Antibody Fv design against a Nocardioides simplex DUF3168 protein

The target is a DUF3168 domain-containing protein from Nocardioides simplex, with the sequence: MVDERVHRDVIVGLLTAAGLVDSAAKPIVFDYGNVPGADGNAGTLPPIHLLLTVERRAAGVFRAGRAGVSGWRITLRGVGRTVDEARWALNKATGALDEQNLLIGGKTSTPVTFNISQAISKDDGRFSGLVAWTYAL

The site combines helical target residues Asp84, Glu85, Trp88 and Lys92 with loop residues Gly19, Val21, Asp22, Ser23, Ile28, Pro46, Pro47, Ile48, Arg81 and Thr82.

The starting antibody Fv is: VH: EVQLQQSGAELVKPGASVKLSCKASGYTFTLYSMHWVKQRPGRGLEWIGRINPDDGDTKYNLKFKSKATLTVDKPSSTAYMQLSSLTSEDSAVYYCARKHIVSDDAMDYWGQGTTLTVSS VL: QAVVTQESALTTSPGETVTLTCRSSTGALGDEYSVNWVQEKPRHLFTGLIGGTNKRVPGVPARFSGSLIGNKAALTITGAQTEDEAIYFCALVNLSYAVFGGGTKLTVL

Backbone model:
């Protein structure tokens, strides 16, 4: 079973290759442990960014027939100063992930498939929306 | 080195259309919005709009929404602005300028400008 | 819509410190917009100086600095030089919209 951190790094790599980087070519995609300016992390959160969660899904009753295969979920919250900025980030991420087969630890996943979204709304002076996908590996 | 090379001066008649170009080099074209700006003497700078080259997404100043159409050709790293139904009010110098889509950076590089003269 | 106001003209002397201002009619500048400063020199030579309120473009001399307090942005030239004679525009920029101020003509005598 591959560590969720390996899943995260592969996903960040795809998002980075799709152009979700700042002018210094640094990712604008952060997981919760690495958010700039939070929890002791250095730096300032860019005005346009994505917050990433990669998590194993709870196994269903009938998953026992496929040893070593788990369900996974990718959740991205896209943030911007305007609706257009948040939309841009989420659209770029969708273009990079939707229906892709991930190569993680030498194994190829099922296609990354749309799961759910939340419409962009304003909270605390910023606009954000959410999109989630699932895959099996 | 970053360069934005704009097309040459245009002399056109009222009612015509014109297509201005801005060829980018020295950077990753799809990571930067291309902005278009109008300058007339004594009138300062007016923002016309911008285009994101990767997906073609555009935003326009409402004043120019029916006047200007922004497009890109990704293989040639070239942005275009078409101005339609030209009048003497469209006589100006037009600039392209880049800005990184996500970074809070400057509009650092500008084209040299294209002079448009609309004359009957 | 934001109205962006700048001084129309300022005069300074070589070696002096001069501050150009940029005000928005609608509120704090940094909440919704990236604040940019652009220099126009003769023959339509436009160069970005500062973005994100205070981030100097690489190659811009250290005498140029930017600041923001509330609805007022400032470009400060510490130790002005004769080659700094130019027109300076502030701009408020995000992915949805941009607006330029009227520009400040700086004369260095």
């Amino acid at each position: 079973m591959v560590d969720e951190r390996v899943h995260r790094d592969v996903i960040v790599g795809l998002l980075t290759a799709a152009g979700l980087v700042d002018s210094a070519a640094k990712p604008i995609v952060f997981d919760y442990g690495n958010v700039p300016g939070a929890d002791g992390n250095a730096g300032t959160l860019p005005p346009i960014h994505l917050l990433l969660t990669v998590e194993r899904r709870a196994a269903g009753v009938f998953r026992a027939g496929r040893a070593g295969v788990s369900g996974w979920r990718i959740t991205l919250r896209g943030v911007g100063r305007t609706v257009d900025e948040a939309r841009w980030a989420l659209n770029k991420a969708t273009g990079a992930l939707d229906e892709q087969n991930l190569l993680i630890g030498g194994k190829t996943s099922t296609p990354v498939t749309f799961n759910i979204s939340q419409a962009i709304s304003k909270d605390d002076g910023r606009f954000s929306g959410l999109v989630a996908w699932t895959y099996a590996l | 080195e970053v360069q934005l090379q704009q097309s040459g001066a245009e002399l056109v008649k009222p009612g015509a259309s014109v297509k201005l170009s801005c060829k980018a080099s020295g950077y990753t074209f799809t990571l930067y919005s291309m902005h278009w700006v109008k300058q007339r003497p004594g009138r300062g700078l007016e923002w016309i709009g911008r285009i994101n080259p990767d997906d073609g997404d555009t935003k326009y100043n409402l004043k120019f929404k029916s006047k200007a159409t922004l497009t890109v050709d990704k293989p040639s790293s070239t942005a275009y602005m078409q101005l339609s139904s030209l009048t003497s009010e469209d006589s100006a110098v037009y600039y392209c300028a880049r800005k990184h889509i996500v970074s809070d950076d400057a509009m650092d590089y500008w084209g040299q400008g294209t002079t448009l003269t609309v004359s009957s | 819509q934001a109205v962006v106001t700048q001084e129309s003209a300022l005069t300074t002397s070589p070696g002096e410190t001069v501050t150009l201002t940029c005000r928005s009619s609608t509120g704090a500048l940094g909440d919704e917009y990236s604040v940019n400063w652009v220099q126009e020199k003769p023959r339509h030579l436009f160069t970005g100086l500062i973005g994100g309120t205070n981030k100097r473009v690489p190659g811009v001399p250290a005498r140029f600095s930017g600041s923001l307090i509330g609805n007022k942005a400032a470009l400060t030239i510490t130790g002005a030089q004769t080659e700094d004679e130019a027109i300076y525009f502030c701009a408020l920029v995000n992915l949805s919209y941009a607006v330029f101020g009227g520009g400040t003509k700086l004369t260095v005598l």

Numbering runs sequentially along each chain and follows no antibody scheme. Each variant is made from the incumbent, the best design so far, and compared with it. All structures, and all gains, losses and ties in binding, come from calculation rather than experiment.

1. Heavy Asp104Glu, in CDR-H3, leaves predicted binding essentially unchanged. Both side chains rest against target Pro47, but the longer glutamate loses the salt bridge to target Arg81, which suggests that this bridge contributes little. The starting design remains the incumbent.

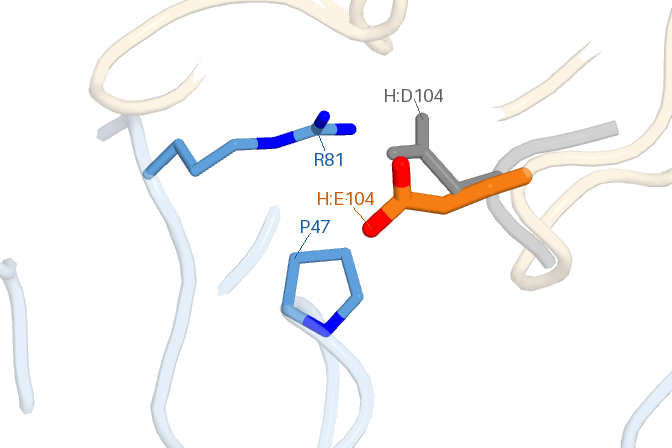
Heavy Asp104Glu beside target Pro47 and Arg81, with the old side chain gray, the new one orange and target residues blue. Only one of the repeated predictions is pictured each time, with dashes for its possible hydrogen bonds; only those that persist from model to model count as bonds in the text.

2. Heavy Asp54Gln/His100Lys scores far below the incumbent. Asp54 in CDR-H2 pairs with target Lys92, while His100 in CDR-H3 lies against target Asp22 and Ser23 and hydrogen-bonds to the latter's backbone. Glutamine lacks the charge for a salt bridge, but the variant cannot be placed reliably on the target, and either mutation could be responsible.

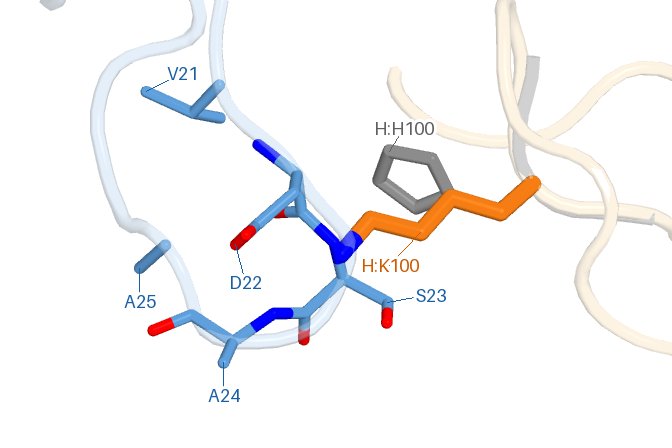
Heavy His100Lys laid onto the earlier design's pose, with target residues Val21 through Ala25.

3. Light Val93Thr/Leu95Val, in CDR-L3, is strongly disfavored by the calculation. Light Val93 only grazes target Arg81, whereas light Leu95 packs against target Glu85 and Trp88 and bonds to Glu85 through its backbone. A shorter, beta-branched valine may not reproduce that packing, though the variant's position is uncertain and neither mutation is tested alone.

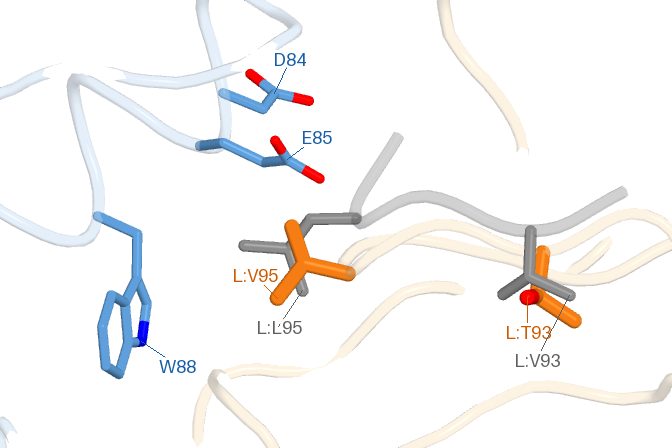
Light Val93Thr/Leu95Val with target Asp84, Glu85 and Trp88.

4. Light Asn94Arg/Ser96His, in CDR-L3, greatly reduces predicted binding. Arginine keeps little of the asparagine's contact with target Thr82. Histidine still touches target Asp84 but loses the serine's hydrogen bonds to Thr82 and Asp84, and heavy Lys59 also loses its packing and salt bridge with Asp84. The larger side chains may crowd this polar patch.

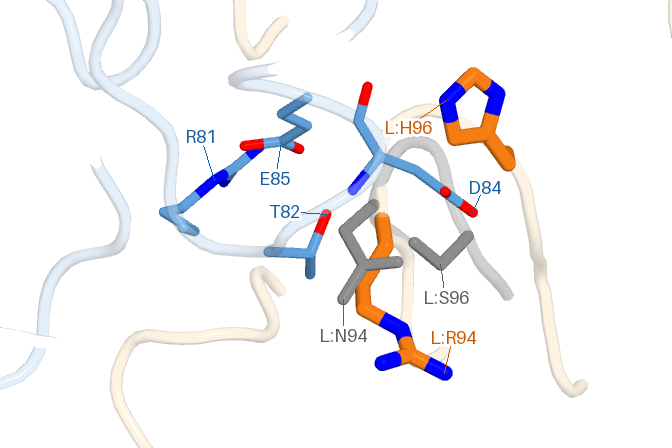
Light Asn94Arg/Ser96His with target Arg81, Thr82, Asp84 and Glu85.

5. Heavy His100Pro scores about level with the incumbent and is not kept. Proline only brushes target Ser23, giving up the histidine's packing and hydrogen bond. Heavy Ser103 also loses its bonds to Ser23, and heavy Lys59 its packing against target Asp84. Heavy Leu31 and Tyr32 now lean on Ser23, which may compensate.

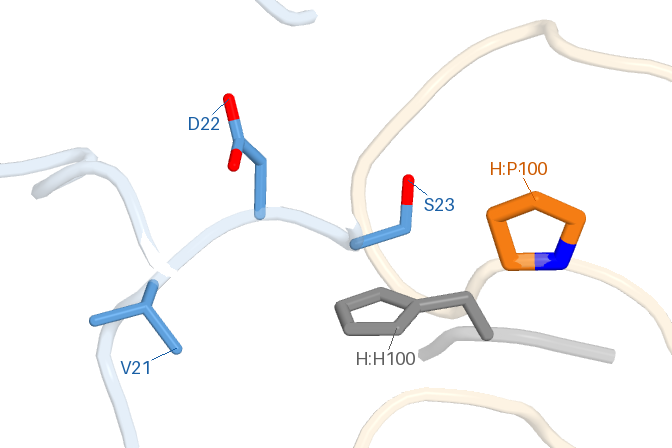
Heavy His100Pro with target Val21, Asp22 and Ser23.

6. Heavy Leu31Val/Val102Asp is predicted to weaken binding severely. Leu31 in CDR-H1 scarcely reaches target Gly19, while Val102 in CDR-H3 sits against target Ile28, Ile48 and Trp88. Placing a carboxylate among these nonpolar groups is a plausible cost, but there is no dependable model of the variant complex, and Leu31Val may contribute.

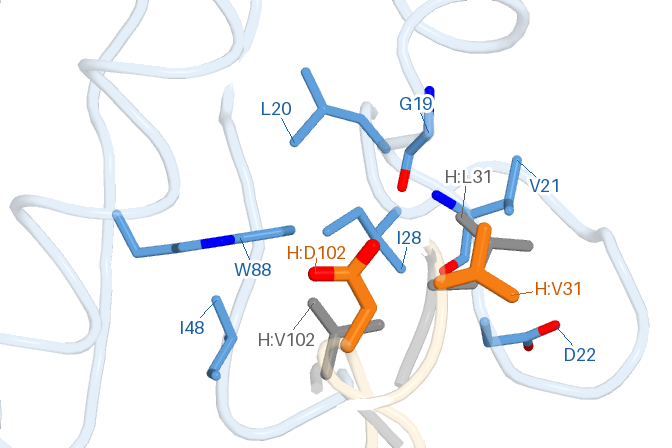
Heavy Leu31Val/Val102Asp laid onto the earlier design's pose, with target residues including Gly19, Ile28, Ile48 and Trp88.

7. With heavy Ile101Met/light Leu95Tyr, predicted binding is about the same, and the incumbent stays. Methionine in CDR-H3 covers target Trp88 as isoleucine does. Tyrosine keeps the packing against target Glu85 and Trp88 and reaches Asp84, but the backbone bond to Glu85 goes. Elsewhere, light Glu32 meets target Thr82, while heavy Ser103 and light Ser96 lose some hydrogen bonding. Trp88 seems to accept different large, hydrophobic partners.

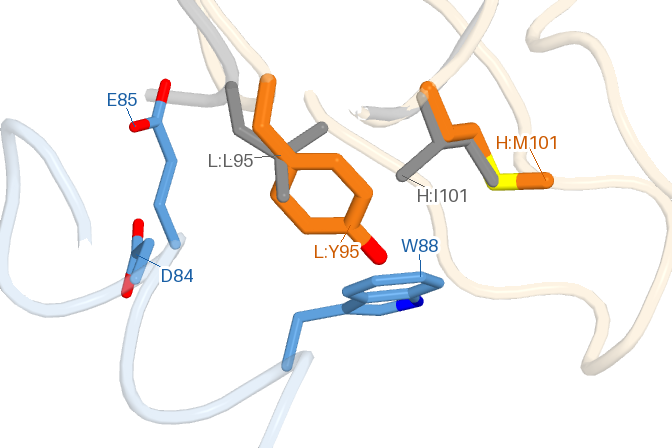
Heavy Ile101Met/light Leu95Tyr with target Asp84, Glu85 and Trp88.

8. Heavy Asp54Asn/light Asn94Glu is far inferior by the score. The first mutation removes the charge that pairs with target Lys92. The second puts an acid at a position touching target Thr82, near the acidic Glu85. Lost attraction and new repulsion are both possible, but no trustworthy pose emerges to distinguish them.

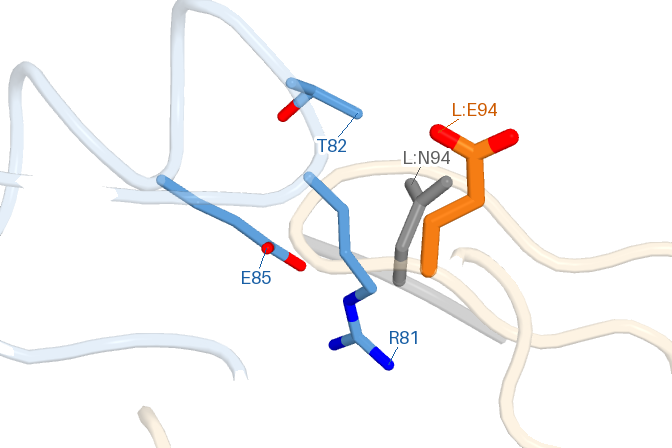
Light Asn94Glu laid onto the earlier design's pose, with target Arg81, Thr82 and Glu85.

9. Heavy Ser103Tyr/light Leu95Thr sharply reduces predicted binding. A bulky ring replaces the CDR-H3 serine that hydrogen-bonds to target Ser23, and a short, polar side chain replaces the leucine against target Glu85 and Trp88. The new contacts cannot be modelled with confidence. As in variant 3, beta-branching at light 95 is a suspect, though so is the accompanying mutation.

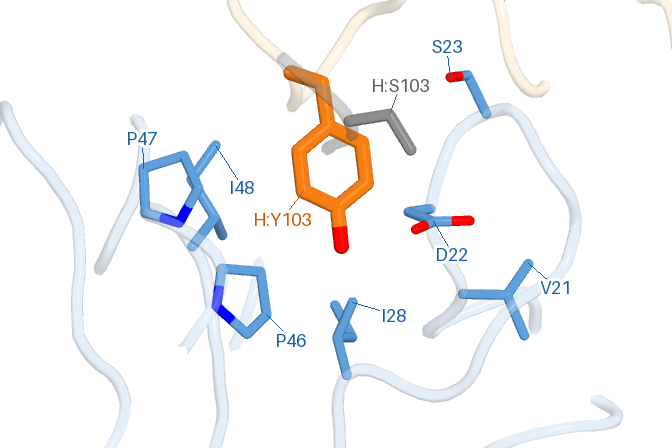
Heavy Ser103Tyr with target residues including Ser23, Ile28, Pro46, Pro47 and Ile48.

10. Heavy Val102Gly improves predicted binding and becomes the incumbent. The valine's packing against target Ile28, Ile48 and Trp88 gives way to faint contact with these and Val21. Heavy Ser103 loses its bonds to target Ser23, while light Leu95 gains contact with target Asp84. The contacts do not readily explain the gain; glycine may let CDR-H3 adopt a less strained shape.

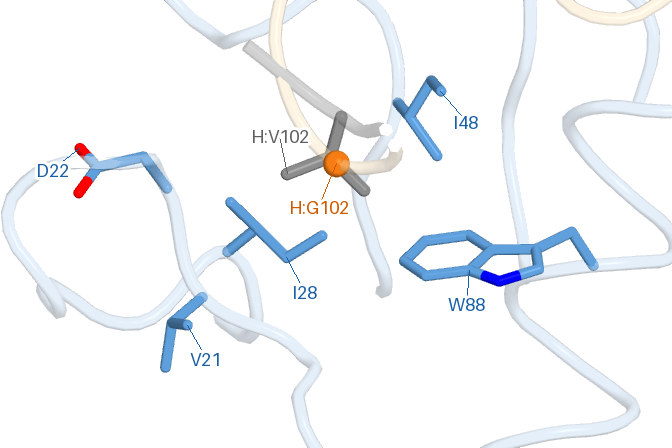
Heavy Val102Gly with target Val21, Asp22, Ile28, Ile48 and Trp88.

11. Light Ser96Ala scores below the new incumbent. Without the hydroxyl, the hydrogen bonds to target Thr82 and Asp84 disappear, along with the packing against Thr82, leaving only a slight touch on Asp84. This single mutation suggests that a small hydrogen-bond donor is useful beside the target's carboxylate.

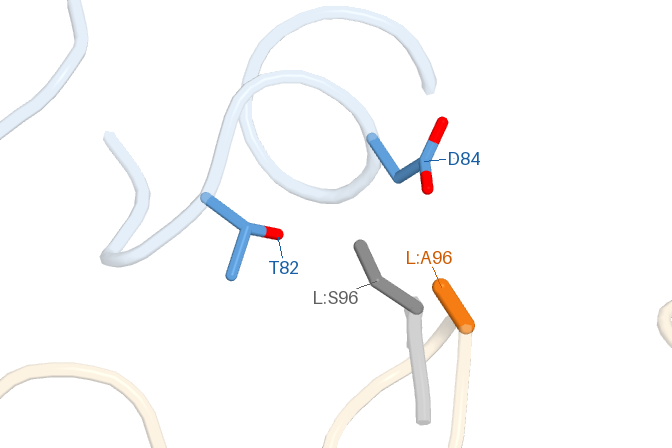
Light Ser96Ala with target Thr82 and Asp84.

12. Heavy Lys59Gly, in CDR-H2, makes little difference to predicted binding and is not carried forward. Its salt bridge to target Asp84 vanishes, as does that of heavy Asp104 to target Arg81. Target Thr82 also loses packing from light Asn94 and its bond to light Ser96. These contacts appear dispensable, so the cost in variant 11 may come mainly from the serine's lost bond to Asp84.

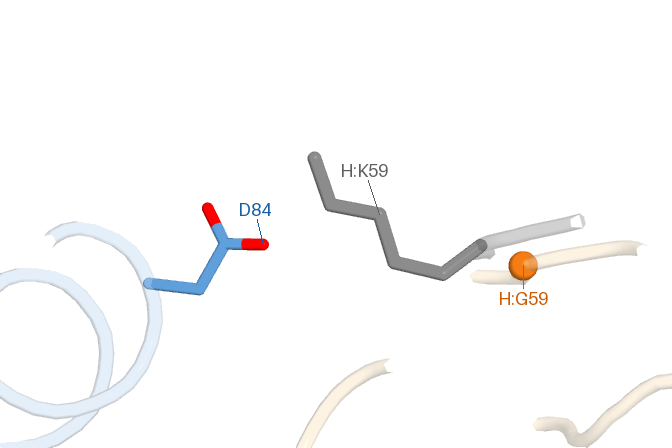
Heavy Lys59Gly with target Asp84.

13. Heavy His100Asn/Ile101Trp is heavily disfavored by the calculation. In the incumbent, the histidine lies along target Asp22 and Ser23, and the isoleucine against target Trp88. Asparagine may cover the loop less well, or tryptophan may be too large beside Trp88. With the variant's placement unresolved, both remain conjecture.

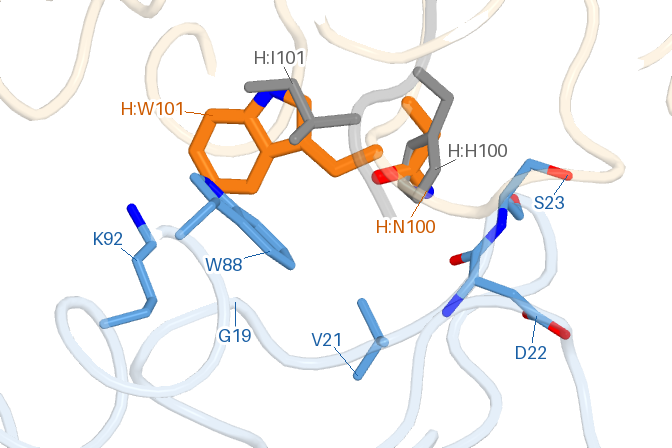
Heavy His100Asn/Ile101Trp with target residues including Asp22, Ser23, Trp88 and Lys92.

14. Heavy Asn52Leu/light Ser34Thr is predicted to strengthen binding, and both mutations join the incumbent. In CDR-L1, threonine hydrogen-bonds to target Arg81, which serine hardly reaches. In CDR-H2, leucine only skims target Trp88, as asparagine does. Heavy His100 gains a bond to the backbone of target Val21, while the Arg81 salt bridge and Thr82 contacts lost in variant 12 go here too. The new hydrogen bonds may explain the gain, but neither mutation can be credited alone.

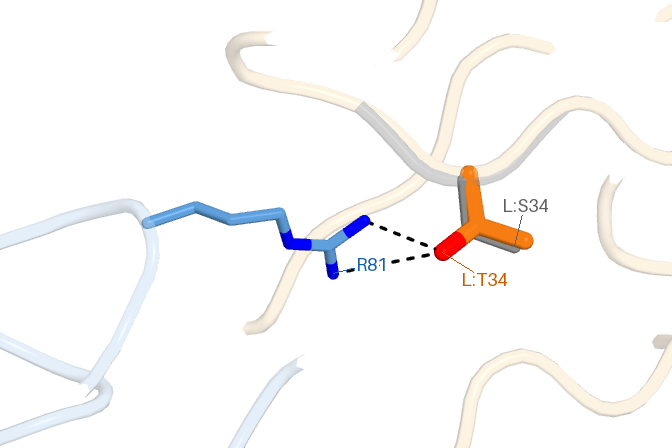
Light Ser34Thr with target Arg81.

15. Heavy His100Trp scores far below the incumbent. Tryptophan keeps the bond to target Val21 and the contacts with Asp22 and Ser23, and adds packing against Val21. Heavy Ser103 meets target Asp22 and heavy Asp104 regains its salt bridge, but heavy Leu31 leaves target Gly19 and light Thr34 loses its bond to target Arg81. The large ring may shift the surrounding loops at a cost that the added contacts do not repay.

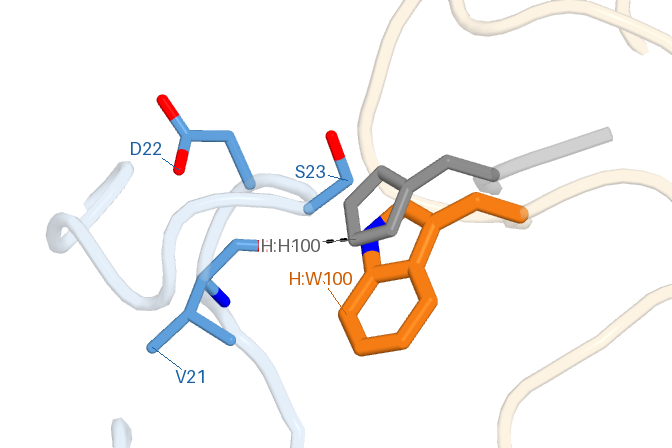
Heavy His100Trp with target Val21, Asp22 and Ser23.

The best design is variant 14, which carries heavy Asn52Leu/Val102Gly and light Ser34Thr. It scores far above the starting design, and its interface is predicted with confidence. Its sequence is: VH: EVQLQQSGAELVKPGASVKLSCKASGYTFTLYSMHWVKQRPGRGLEWIGRILPDDGDTKYNLKFKSKATLTVDKPSSTAYMQLSSLTSEDSAVYYCARKHIGSDDAMDYWGQGTTLTVSS VL: QAVVTQESALTTSPGETVTLTCRSSTGALGDEYTVNWVQEKPRHLFTGLIGGTNKRVPGVPARFSGSLIGNKAALTITGAQTEDEAIYFCALVNLSYAVFGGGTKLTVL

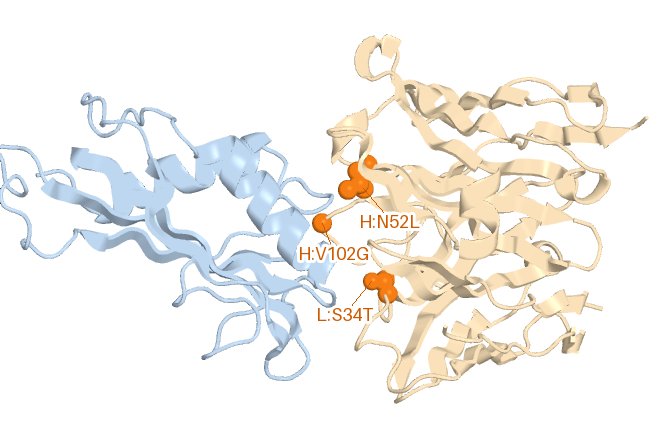
The final complex, with the target pale blue, the binder pale orange and the side chains that differ from the start as orange spheres.

The predictions favor hydrophobic cover for target Trp88, flanked by polar contacts. Heavy Ile101 and light Leu95 supply that cover, and methionine and tyrosine, respectively, are tolerated together. Small hydroxyl side chains suit the neighboring patch, with light Ser96 bonding to target Asp84 and light Thr34 to target Arg81, though Thr34 is tested only alongside heavy Leu52. The backbones of light Tyr33 and Leu95 add bonds to target Arg81 and Glu85.

Heavy His100 and Asp105 hold the target's Val21 to Ser23 loop, and glycine is favored over valine at heavy 102. Among the salt bridges, those of heavy Lys59 and Asp104 appear expendable. That of heavy Asp54 to target Lys92 seems prudent to keep, since both double mutants that remove its charge score poorly.

The calculations most directly disfavor tryptophan at heavy 100 and alanine at light 96. Paired mutations give less certain warnings against an acid at heavy 102, large aromatics at heavy 101 or 103, long charged side chains at light 94 and short beta-branched ones at light 95.